User: The target is a PglD N-terminal domain-containing protein from Fusobacteriaceae.

Target sequence: MTEVILIGAGGHGKVVLDAVLSNPNTDIKIIGFLDDGDINEIHGIKKLGNIKDFVNFKDKKFHIALGNNKFREKIAKELGEENLISIIHKTAYISSISKVGNGTYIGAITVINPECEIGKGCIINTGTIVEHNSYIGDYSHLSYRILVGSESKISSGAMIDMGRIIERNSKIKG

Starting nanobody: QVQLVESGGGLVQVGGSLRLSCVVSGSISSIYILGWYRQAPGKRREMVADIDDNGKTDYAGSVKGRFTISRDNAKKTSYLQMNNVKPEDTGVYYCRLDDPNPYWGQGTQVTVSS

The predicted pose of the binder on its target:
Amino acid sequence: MTEVILIGAGGHGKVVLDAVLSNPNTDIKIIGFLDDGDINEIHGIKKLGNIKDFVNFKDKKFHIALGNNKFREKIAKELGEENLISIIHKTAYISSISKVGNGTYIGAITVINPECEIGKGCIINTGTIVEHNSYIGDYSHLSYRILVGSESKISSGAMIDMGRIIERNSKIKG
Amino acid sequence: QVQLVESGGGLVQVGGSLRLSCVVSGSISSIYILGWYRQAPGKRREMVADIDDNGKTDYAGSVKGRFTISRDNAKKTSYLQMNNVKPEDTGVYYCRLDDPNPYWGQGTQVTVSS
């Protein structure tokens, strides 16, 4: 069991927590969360402090469940990206010859086809399909039901709105 | 509870200068990103500049070298100094705060005239 502290307890934080709790085969245990809001407990998982209190949890692993790309990247860099853990929903398909960077969330009913490279700290959200030989830059957020056509490149920090269809061989800036 | 109020917009001649201010009221996180976005008619809202709680800045390529973002932490205020303005800088300028929840101001119009 890898012990993980969750950063962020908003809507996305609850989705990430649910992805872990609903997976009977997970090697991840969420031991608490950090958040600046008023919530002190979610499904038996307790608040350990505010977001800046991450400095008090040496040698811990983290997942950053914040939707804003720049804010997620800022905290990731302060934590050390090597201390981030990816969370992958049990219903996601990820080709064995694709790569996924540290701290990325891959949501329910997501498909990552062969020879893709998914960066660090990304959010690849519910129902999104990334076709073969595509590259998703670090700290990008692909919302719901995005179709990324084959051989496409999405630059770091991109925010792609729900339902977008990206044609094959596209180059998308954030 | 969090409110962002922009000021300083208006008419400015091509090549001129304008300074926008955004005052943040209410309780915010000690970790934040405070920025400026703009929207021209018929276009998507785009990032112009932002500054974080450590003073680290970032700029859109189209404004780098011409615009400067700064902040006054004691007053919870962000400033956007717009120099050498161009017609394409015309639009509604919005202040944005991420702490980490996003908040937007109501916007202030900047119009660049020849």
């Amino acid at each position: 069991m890898t012990e993980v502290i969750l950063i962020g307890a908003g809507g996305h934080g609850k989705v990430v927590l649910d992805a872990v709790l609903s997976n009977p085969n997970t090697d991840i245990k969420i031991i608490g969360f950090l958040d600046d809001g008023d919530i002190n407990e979610i499904h038996g998982i307790k608040k350990l402090g505010n977001i800046k209190d991450f400095v008090n949890f040496k040698d811990k692993k983290f997942h950053i469940a914040l939707g804003n790309n720049k804010f997620r990247e800022k905290i990731a860099k302060e934590l050390g990206e090597e201390n981030l853990i990816s969370i992958i929903h049990k219903t996601a398909y990820i080709s064995s010859i694709s790569k996924v960077g540290n701290g990325t969330y891959i949501g329910a009913i997501t498909v990552i086809n062969p020879e893709c490279e998914i960066g660090k700290g990304c959010i690849i959200n519910t129902g999104t399909i990334v076709e073969h030989n595509s590259y998703i830059g670090d700290y990008s957020h692909l919302s719901y039901r995005i179709l990324v056509g084959s051989e496409s490149k999405i630059s770091s920090g991109a925010m792609i709105d729900m339902g977008r269809i990206i044609e094959r061989n596209s180059k998308i800036k954030g | 509870q969090v409110q962002l109020v922009e000021s300083g917009g208006g008419l400015v001649q091509v090549g001129g200068s304008l300074r926008l201010s955004c005052v943040v009221s209410g309780s915010i996180s000690s970790i934040y990103i405070l920025g400026w976005y703009r929207q021209a008619p018929g276009k998507r809202r785009e990032m112009v500049a932002d500054i974080d709680d450590n003073g680290k800045t970032d700029y859109a390529g189209s404004v780098k070298g011409r615009f400067t973002i700064s902040r006054d932490n004691a007053k919870k205020t962000s400033y956007l100094q717009m120099n050498n303005v161009k017609p394409e800088d015309t639009g509604v300028y919005y202040c944005r705060l991420d702490d980490p929840n996003p908040y937007w101001g109501q916007g202030t119009q900047v119009t660049v005239s020849s």

Nothing here is measured in a lab: the structures and the effect of each mutation are all computed predictions.

Do the binder mutations I33K and D50E damage the interface?

Reply: Yes, predicted binding suffers. I33K puts a positive charge in place of a hydrophobic side chain in CDR1, and D50E lengthens an acid in CDR2. Neither design can be placed reliably on the target, so contacts cannot explain the loss. The starting design remains the reference, the best so far, on which the next trial builds.

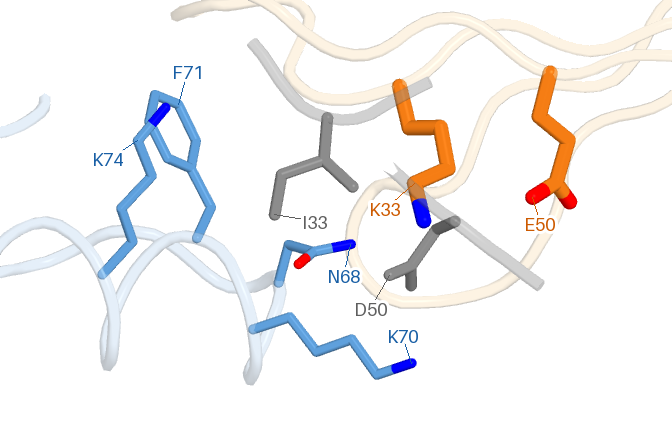
I33K and D50E near target N68, K70, F71 and K74, with old side chains gray, new ones orange and target residues blue. The close-ups each come from a single predicted structure, whose polar contacts are dashed; some don't hold up in repeat predictions, and the text doesn't count them.

User: With I31L, Y32F and I33Y, is binding tightened or loosened?

Reply: Loosened, going by the prediction. These CDR1 mutations move a branch point, remove a hydroxyl and add an aromatic ring. There is still no trustworthy binding mode, and none of the three can be singled out. The reference stays.

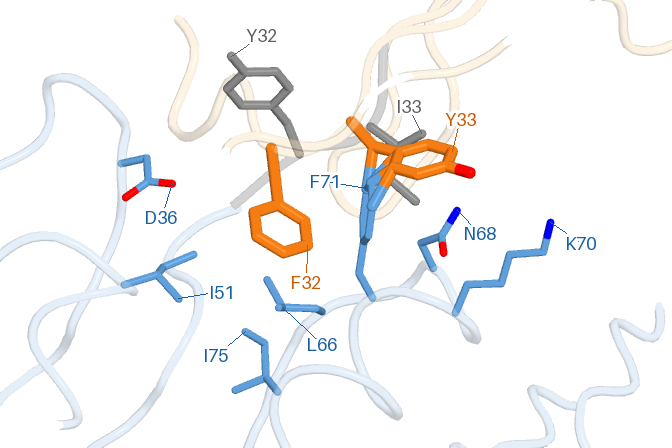
I33Y and Y32F, with the old binder overlaid on the new pose, near target L66, N68, K70 and F71.

User: Hypothetically, would S29R make the binder worse or better?

Reply: Better, in the model. The binder now has a well-defined position, with R29 in CDR1 lying against target D36 and hydrogen bonding to its backbone. A long, positive side chain plausibly reaches this acidic loop residue where serine cannot. This becomes the reference.

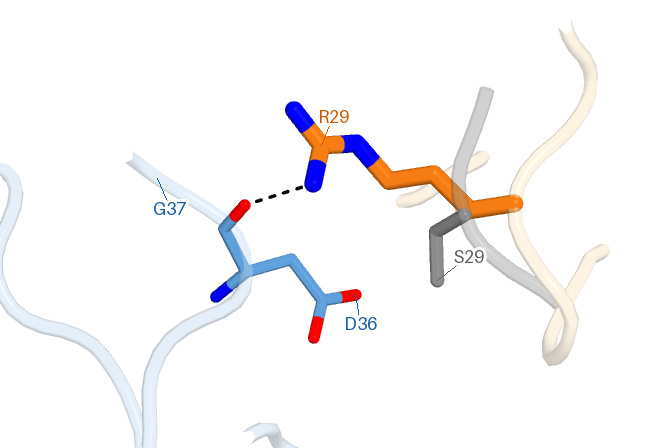
S29R with target D36 and G37.

User: What's the likely effect of P102V?

Reply: A predicted gain in binding. Proline and valine at this CDR3 position both only graze target N68, and binder D58 loses a salt bridge to target K70, so the contacts don't account for the gain. Removing proline may let the loop settle differently. V102 joins the reference.

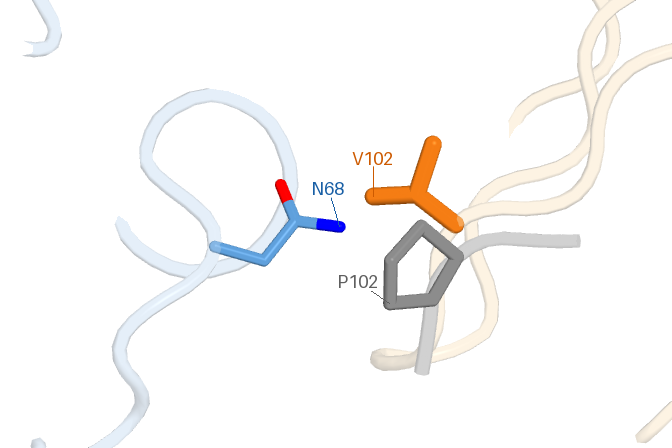
P102V with target N68.

User: Does I33D weaken or strengthen the binder's grip?

Reply: It weakens the predicted grip greatly. Binder I33 rests against K70 and K74 on a target helix, and with aspartate there the binder has no reliable placement. An acid beside two lysines looks attractive, but lysine also has a long hydrocarbon stem, and isoleucine probably supplies nonpolar packing against those stems. The reference keeps I33.

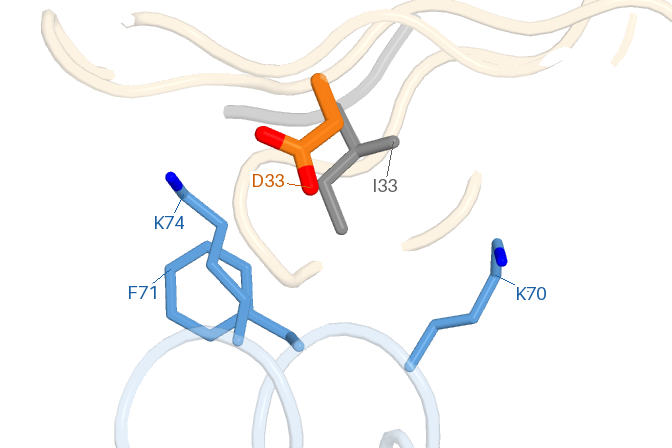
I33D, overlaid on the reference pose, with target K70, F71 and K74.

User: Would Y32F together with R96Y damage the interface?

Reply: Yes, binding is expected to suffer badly, and the docking becomes uncertain. In the reference, binder Y32 only brushes target F71 and K74, while R96 in CDR3 brushes target N68 and K70. Such light contacts don't explain the loss, which could come from either mutation or both. Neither is kept.

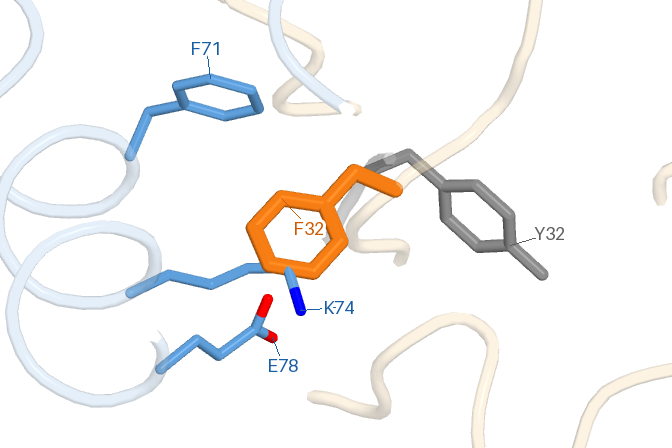
Y32F, overlaid on the reference pose, with target F71, K74 and E78.

User: Does I31L alone tighten or loosen binding?

Reply: It loosens predicted binding sharply. Binder I31 nestles among target I51, K52, F71, K74 and I75, a helical patch of hydrophobic side chains and lysines. Leucine is the same size, yet yields no dependable pose. This suggests that shape matters here as well as hydrophobicity. I31 stays.

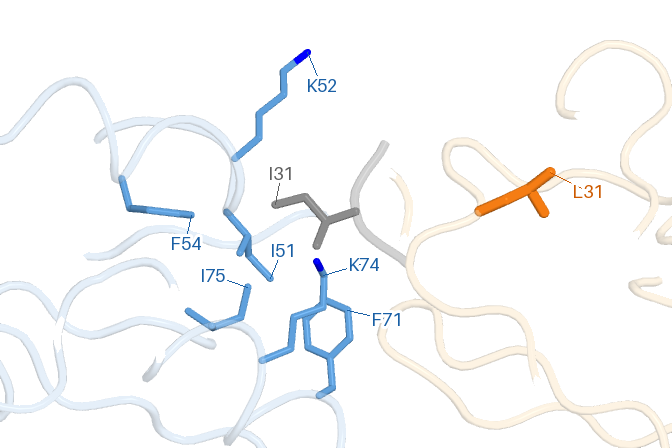
I31L, overlaid on the reference pose, with target I51, K52, F54, F71, K74 and I75.

User: Would Y32M make the binder worse or better?

Reply: Much worse, by prediction. Binder Y32 makes only glancing contact with target F71 and K74, but replacing its ring with a flexible, nonpolar methionine leaves the complex unresolved. The contacts offer no clear reason. The reference is unchanged.

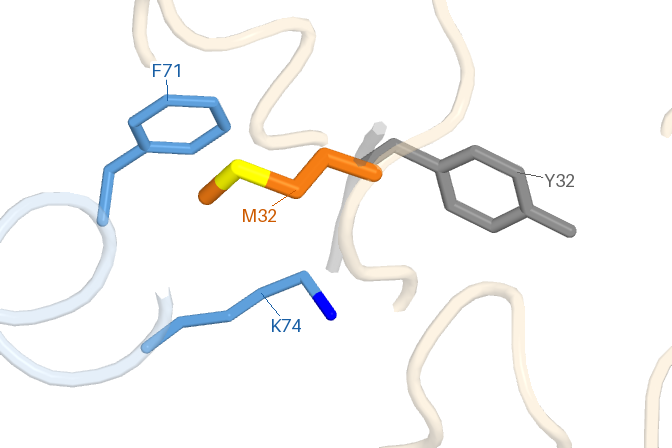
Y32M, overlaid on the reference pose, with target F71 and K74.

User: What effect is likely from D50E with P100V?

Reply: A gain in computed binding. Binder E50 keeps the salt bridge that D50 makes with target K70. In CDR3, P100 contacts target L66 and F71 and has a backbone hydrogen bond to target N68, whereas V100 retains only the F71 contact. The improvement is therefore not evident from the contacts, and this trial cannot separate the mutations. Both enter the reference.

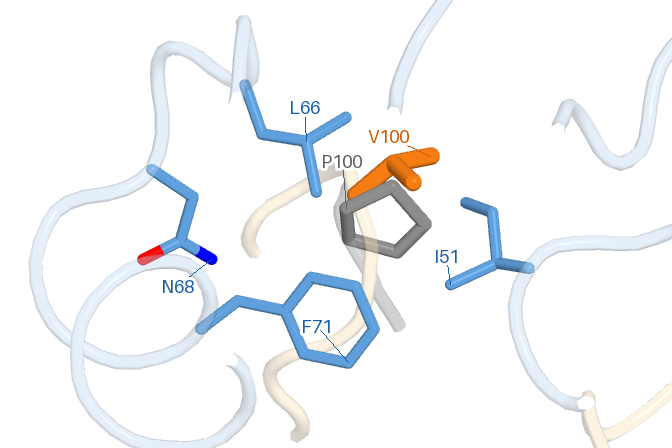
P100V with target I51, L66, N68 and F71.

User: Is the grip weakened or strengthened by I31V?

Reply: Greatly weakened, the model suggests. Binder I31 now fits against target I51, K52, F54, F71, K74 and I75, and with valine no clear binding mode remains. Valine keeps isoleucine's branching but is a carbon shorter. Taken with I31L, this implies that the patch favors both the reach and the shape of isoleucine, which stays.

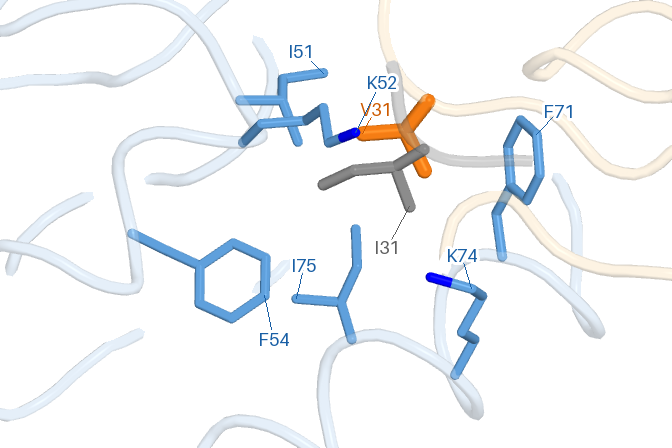
I31V with target I51, K52, F54, F71, K74 and I75.

User: Does V100E damage the interface?

Reply: No, predicted binding holds about level. Binder V100 leans on target F71, while E100 gives that up and sits near the like charge of target D35. CDR1 contacts shift too: R29 loses a salt bridge to target D36, and I31 loses its packing with target I51 and K52. Meanwhile binder Y32 gains a hydrogen bond to target D36 and packs against K52 and F71, which may offset the losses. With no net gain, the reference keeps V100.

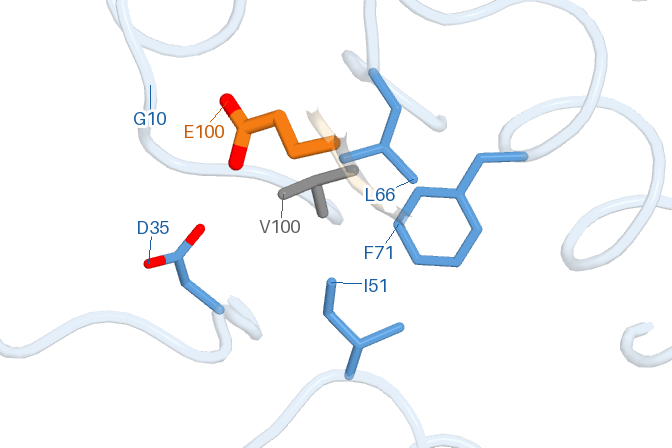
V100E with target G10, D35, I51, L66 and F71.

User: With S30T, Y32D and E50D, is binding tightened or loosened?

Reply: Tightened, by the look of the prediction. Binder T30 skims target K52 as serine does, D32 skims target F71 and K74 as tyrosine does, and the restored D50 still pairs with target K70. Elsewhere, binder V100 gains packing with target L66, and binder I31 loses it with target I51. An acid at position 32 may suit the nearby lysines, but no single mutation can be credited. All three go into the reference.

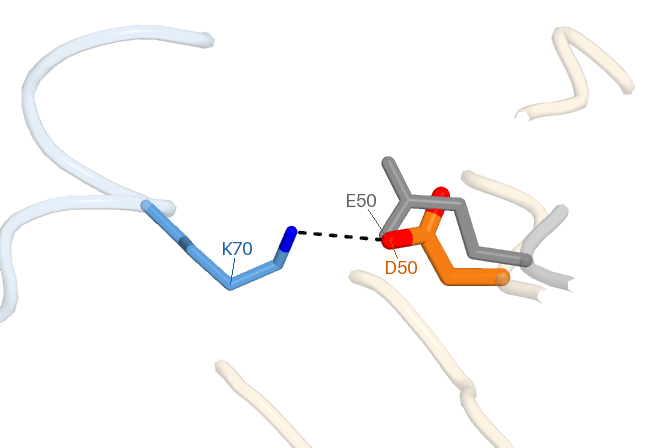
E50D with target K70.

User: Hypothetically, is the binder worse or better with D99P?

Reply: Far worse, as modelled. D99 in CDR3 hydrogen bonds through its backbone to target N68, and the proline variant has no settled placement. Proline restricts the backbone and lacks an amide hydrogen, so it may disrupt the loop shape that meets N68. Losing the acid could also matter. D99 stays.

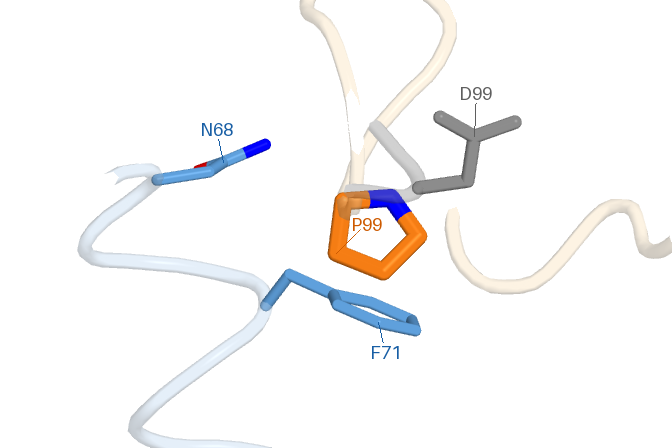
D99P, overlaid on the reference pose, with target N68 and F71.

User: What's the likely effect of N54Q, R96W and D98Y?

Reply: A large loss in predicted binding, with no credible pose. In the reference, N54 in CDR2 hydrogen bonds to target E78. In CDR3, D98 hydrogen bonds to target N68 and lies against K70, while R96 lightly touches both. Two bulky aromatics may fit this polar spot poorly, though the longer glutamine could also be responsible. None is carried forward.

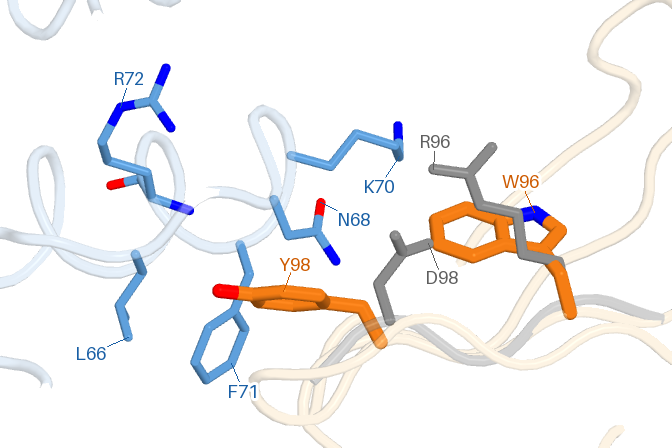
D98Y and R96W, overlaid on the reference pose, with target L66, N68, K70, F71 and R72.

User: Do I33Q and N54Y weaken or strengthen the grip?

Reply: They are predicted to weaken it severely, leaving the binder's position in doubt. Glutamine puts a polar amide where I33 packs against target K70 and K74, and tyrosine puts a large ring where N54 bonds to target E78. The result echoes I33D, but either mutation could cause it. The reference stands.

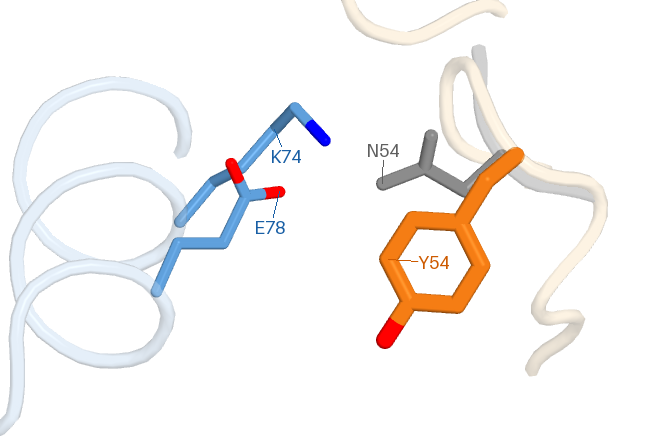
N54Y, overlaid on the reference pose, with target K74 and E78.

User: Is the interface damaged by T30V with D99S?

Reply: Yes, computed binding suffers heavily. Binder position 30 trades a faint contact with target K52 for one with D36, and S99 keeps the backbone hydrogen bond to target N68. Nearby, binder R29 loses its packing and salt bridge with target D36, and binder I31 comes away from target K52. New packing of binder D32 against target F71, and a salt bridge from binder D53 to target K52, apparently fail to compensate. Disturbed CDR1 anchoring is a plausible cause, though it cannot be traced to one mutation. Both are dropped.

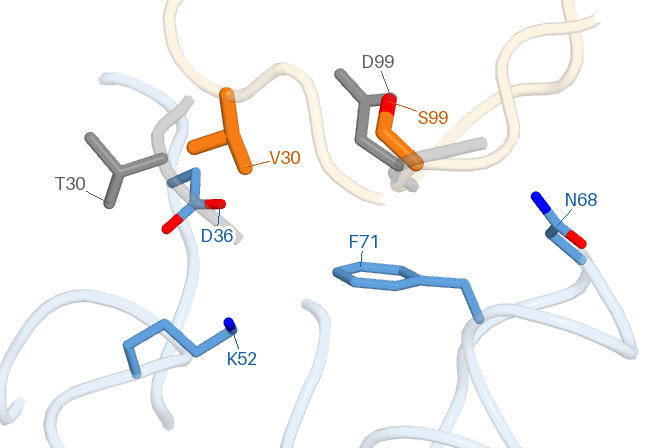
D99S and T30V with target D36, K52, N68 and F71.

User: With V100P, is binding tightened or loosened?

Reply: Loosened a great deal, according to the prediction. Binder V100 packs against target L66 and F71, while the restored proline keeps only F71. This isolates a preference for valine over proline in this design. The lost contact may contribute, but V100E is tolerated in an earlier reference without such packing, so proline's backbone constraint may matter more. V100 stays.

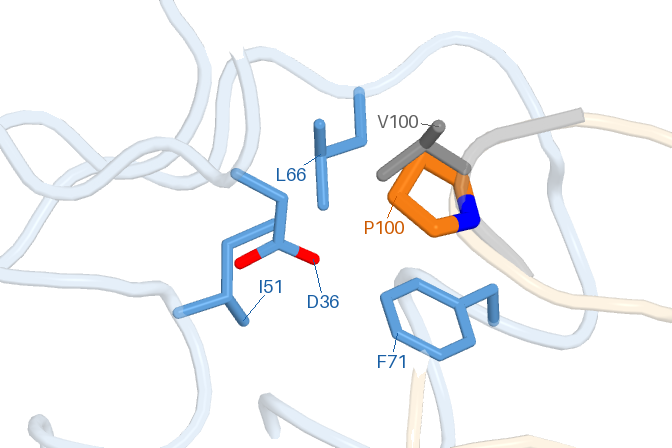
V100P with target D36, I51, L66 and F71.

User: Which design is best overall?

Reply: The current reference, which carries S29R, S30T, Y32D, P100V and P102V, with position 50 back at aspartate. It is predicted to bind far better than the start, and its interface is modelled with confidence.

Final sequence: QVQLVESGGGLVQVGGSLRLSCVVSGSIRTIDILGWYRQAPGKRREMVADIDDNGKTDYAGSVKGRFTISRDNAKKTSYLQMNNVKPEDTGVYYCRLDDVNVYWGQGTQVTVSS

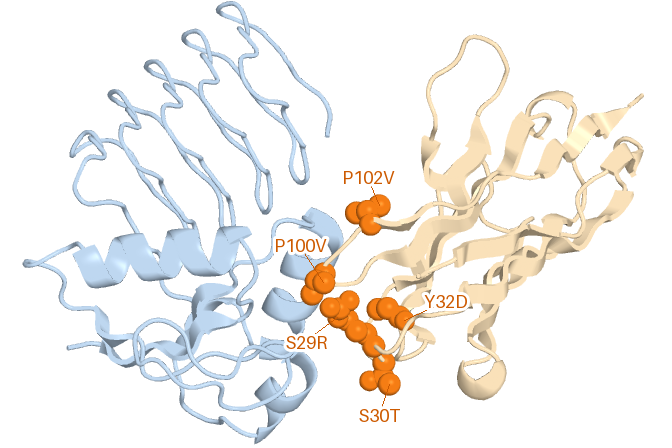
The final complex, with the target pale blue, the binder pale orange and side chains that differ from the start as orange spheres.

User: What does this target want from a binder?

Reply: In CDR1, the predictions favor arginine at 29 to pair with target D36, and isoleucine at both 31 and 33. Binder I31 packs against target K52 and F71, and I33 against target K70 and K74.

Around that packing, they favor acids and small polar groups. Binder D50 forms a salt bridge with target K70, a role glutamate can also fill. Binder D52 and D53 pair with target K74, though neither is varied here, and binder N54 hydrogen bonds to target E78. Some like charges remain close, at unknown cost: binder D52 and D53 near target E78, and framework R44 near target K173.

In CDR3, the favored loop gathers around target N68, with a hydrogen bond from D98, backbone hydrogen bonds from D99 and N101, and packing from V102. Binder V100 covers target L66 and F71.

The predictions argue against proline at binder positions 99, 100 and 102, aspartate at 33, methionine at 32, and even leucine or valine at 31. Aromatics at 54, 96 and 98, and T30V with D99S, also look unfavorable, though that evidence comes only from combined mutations.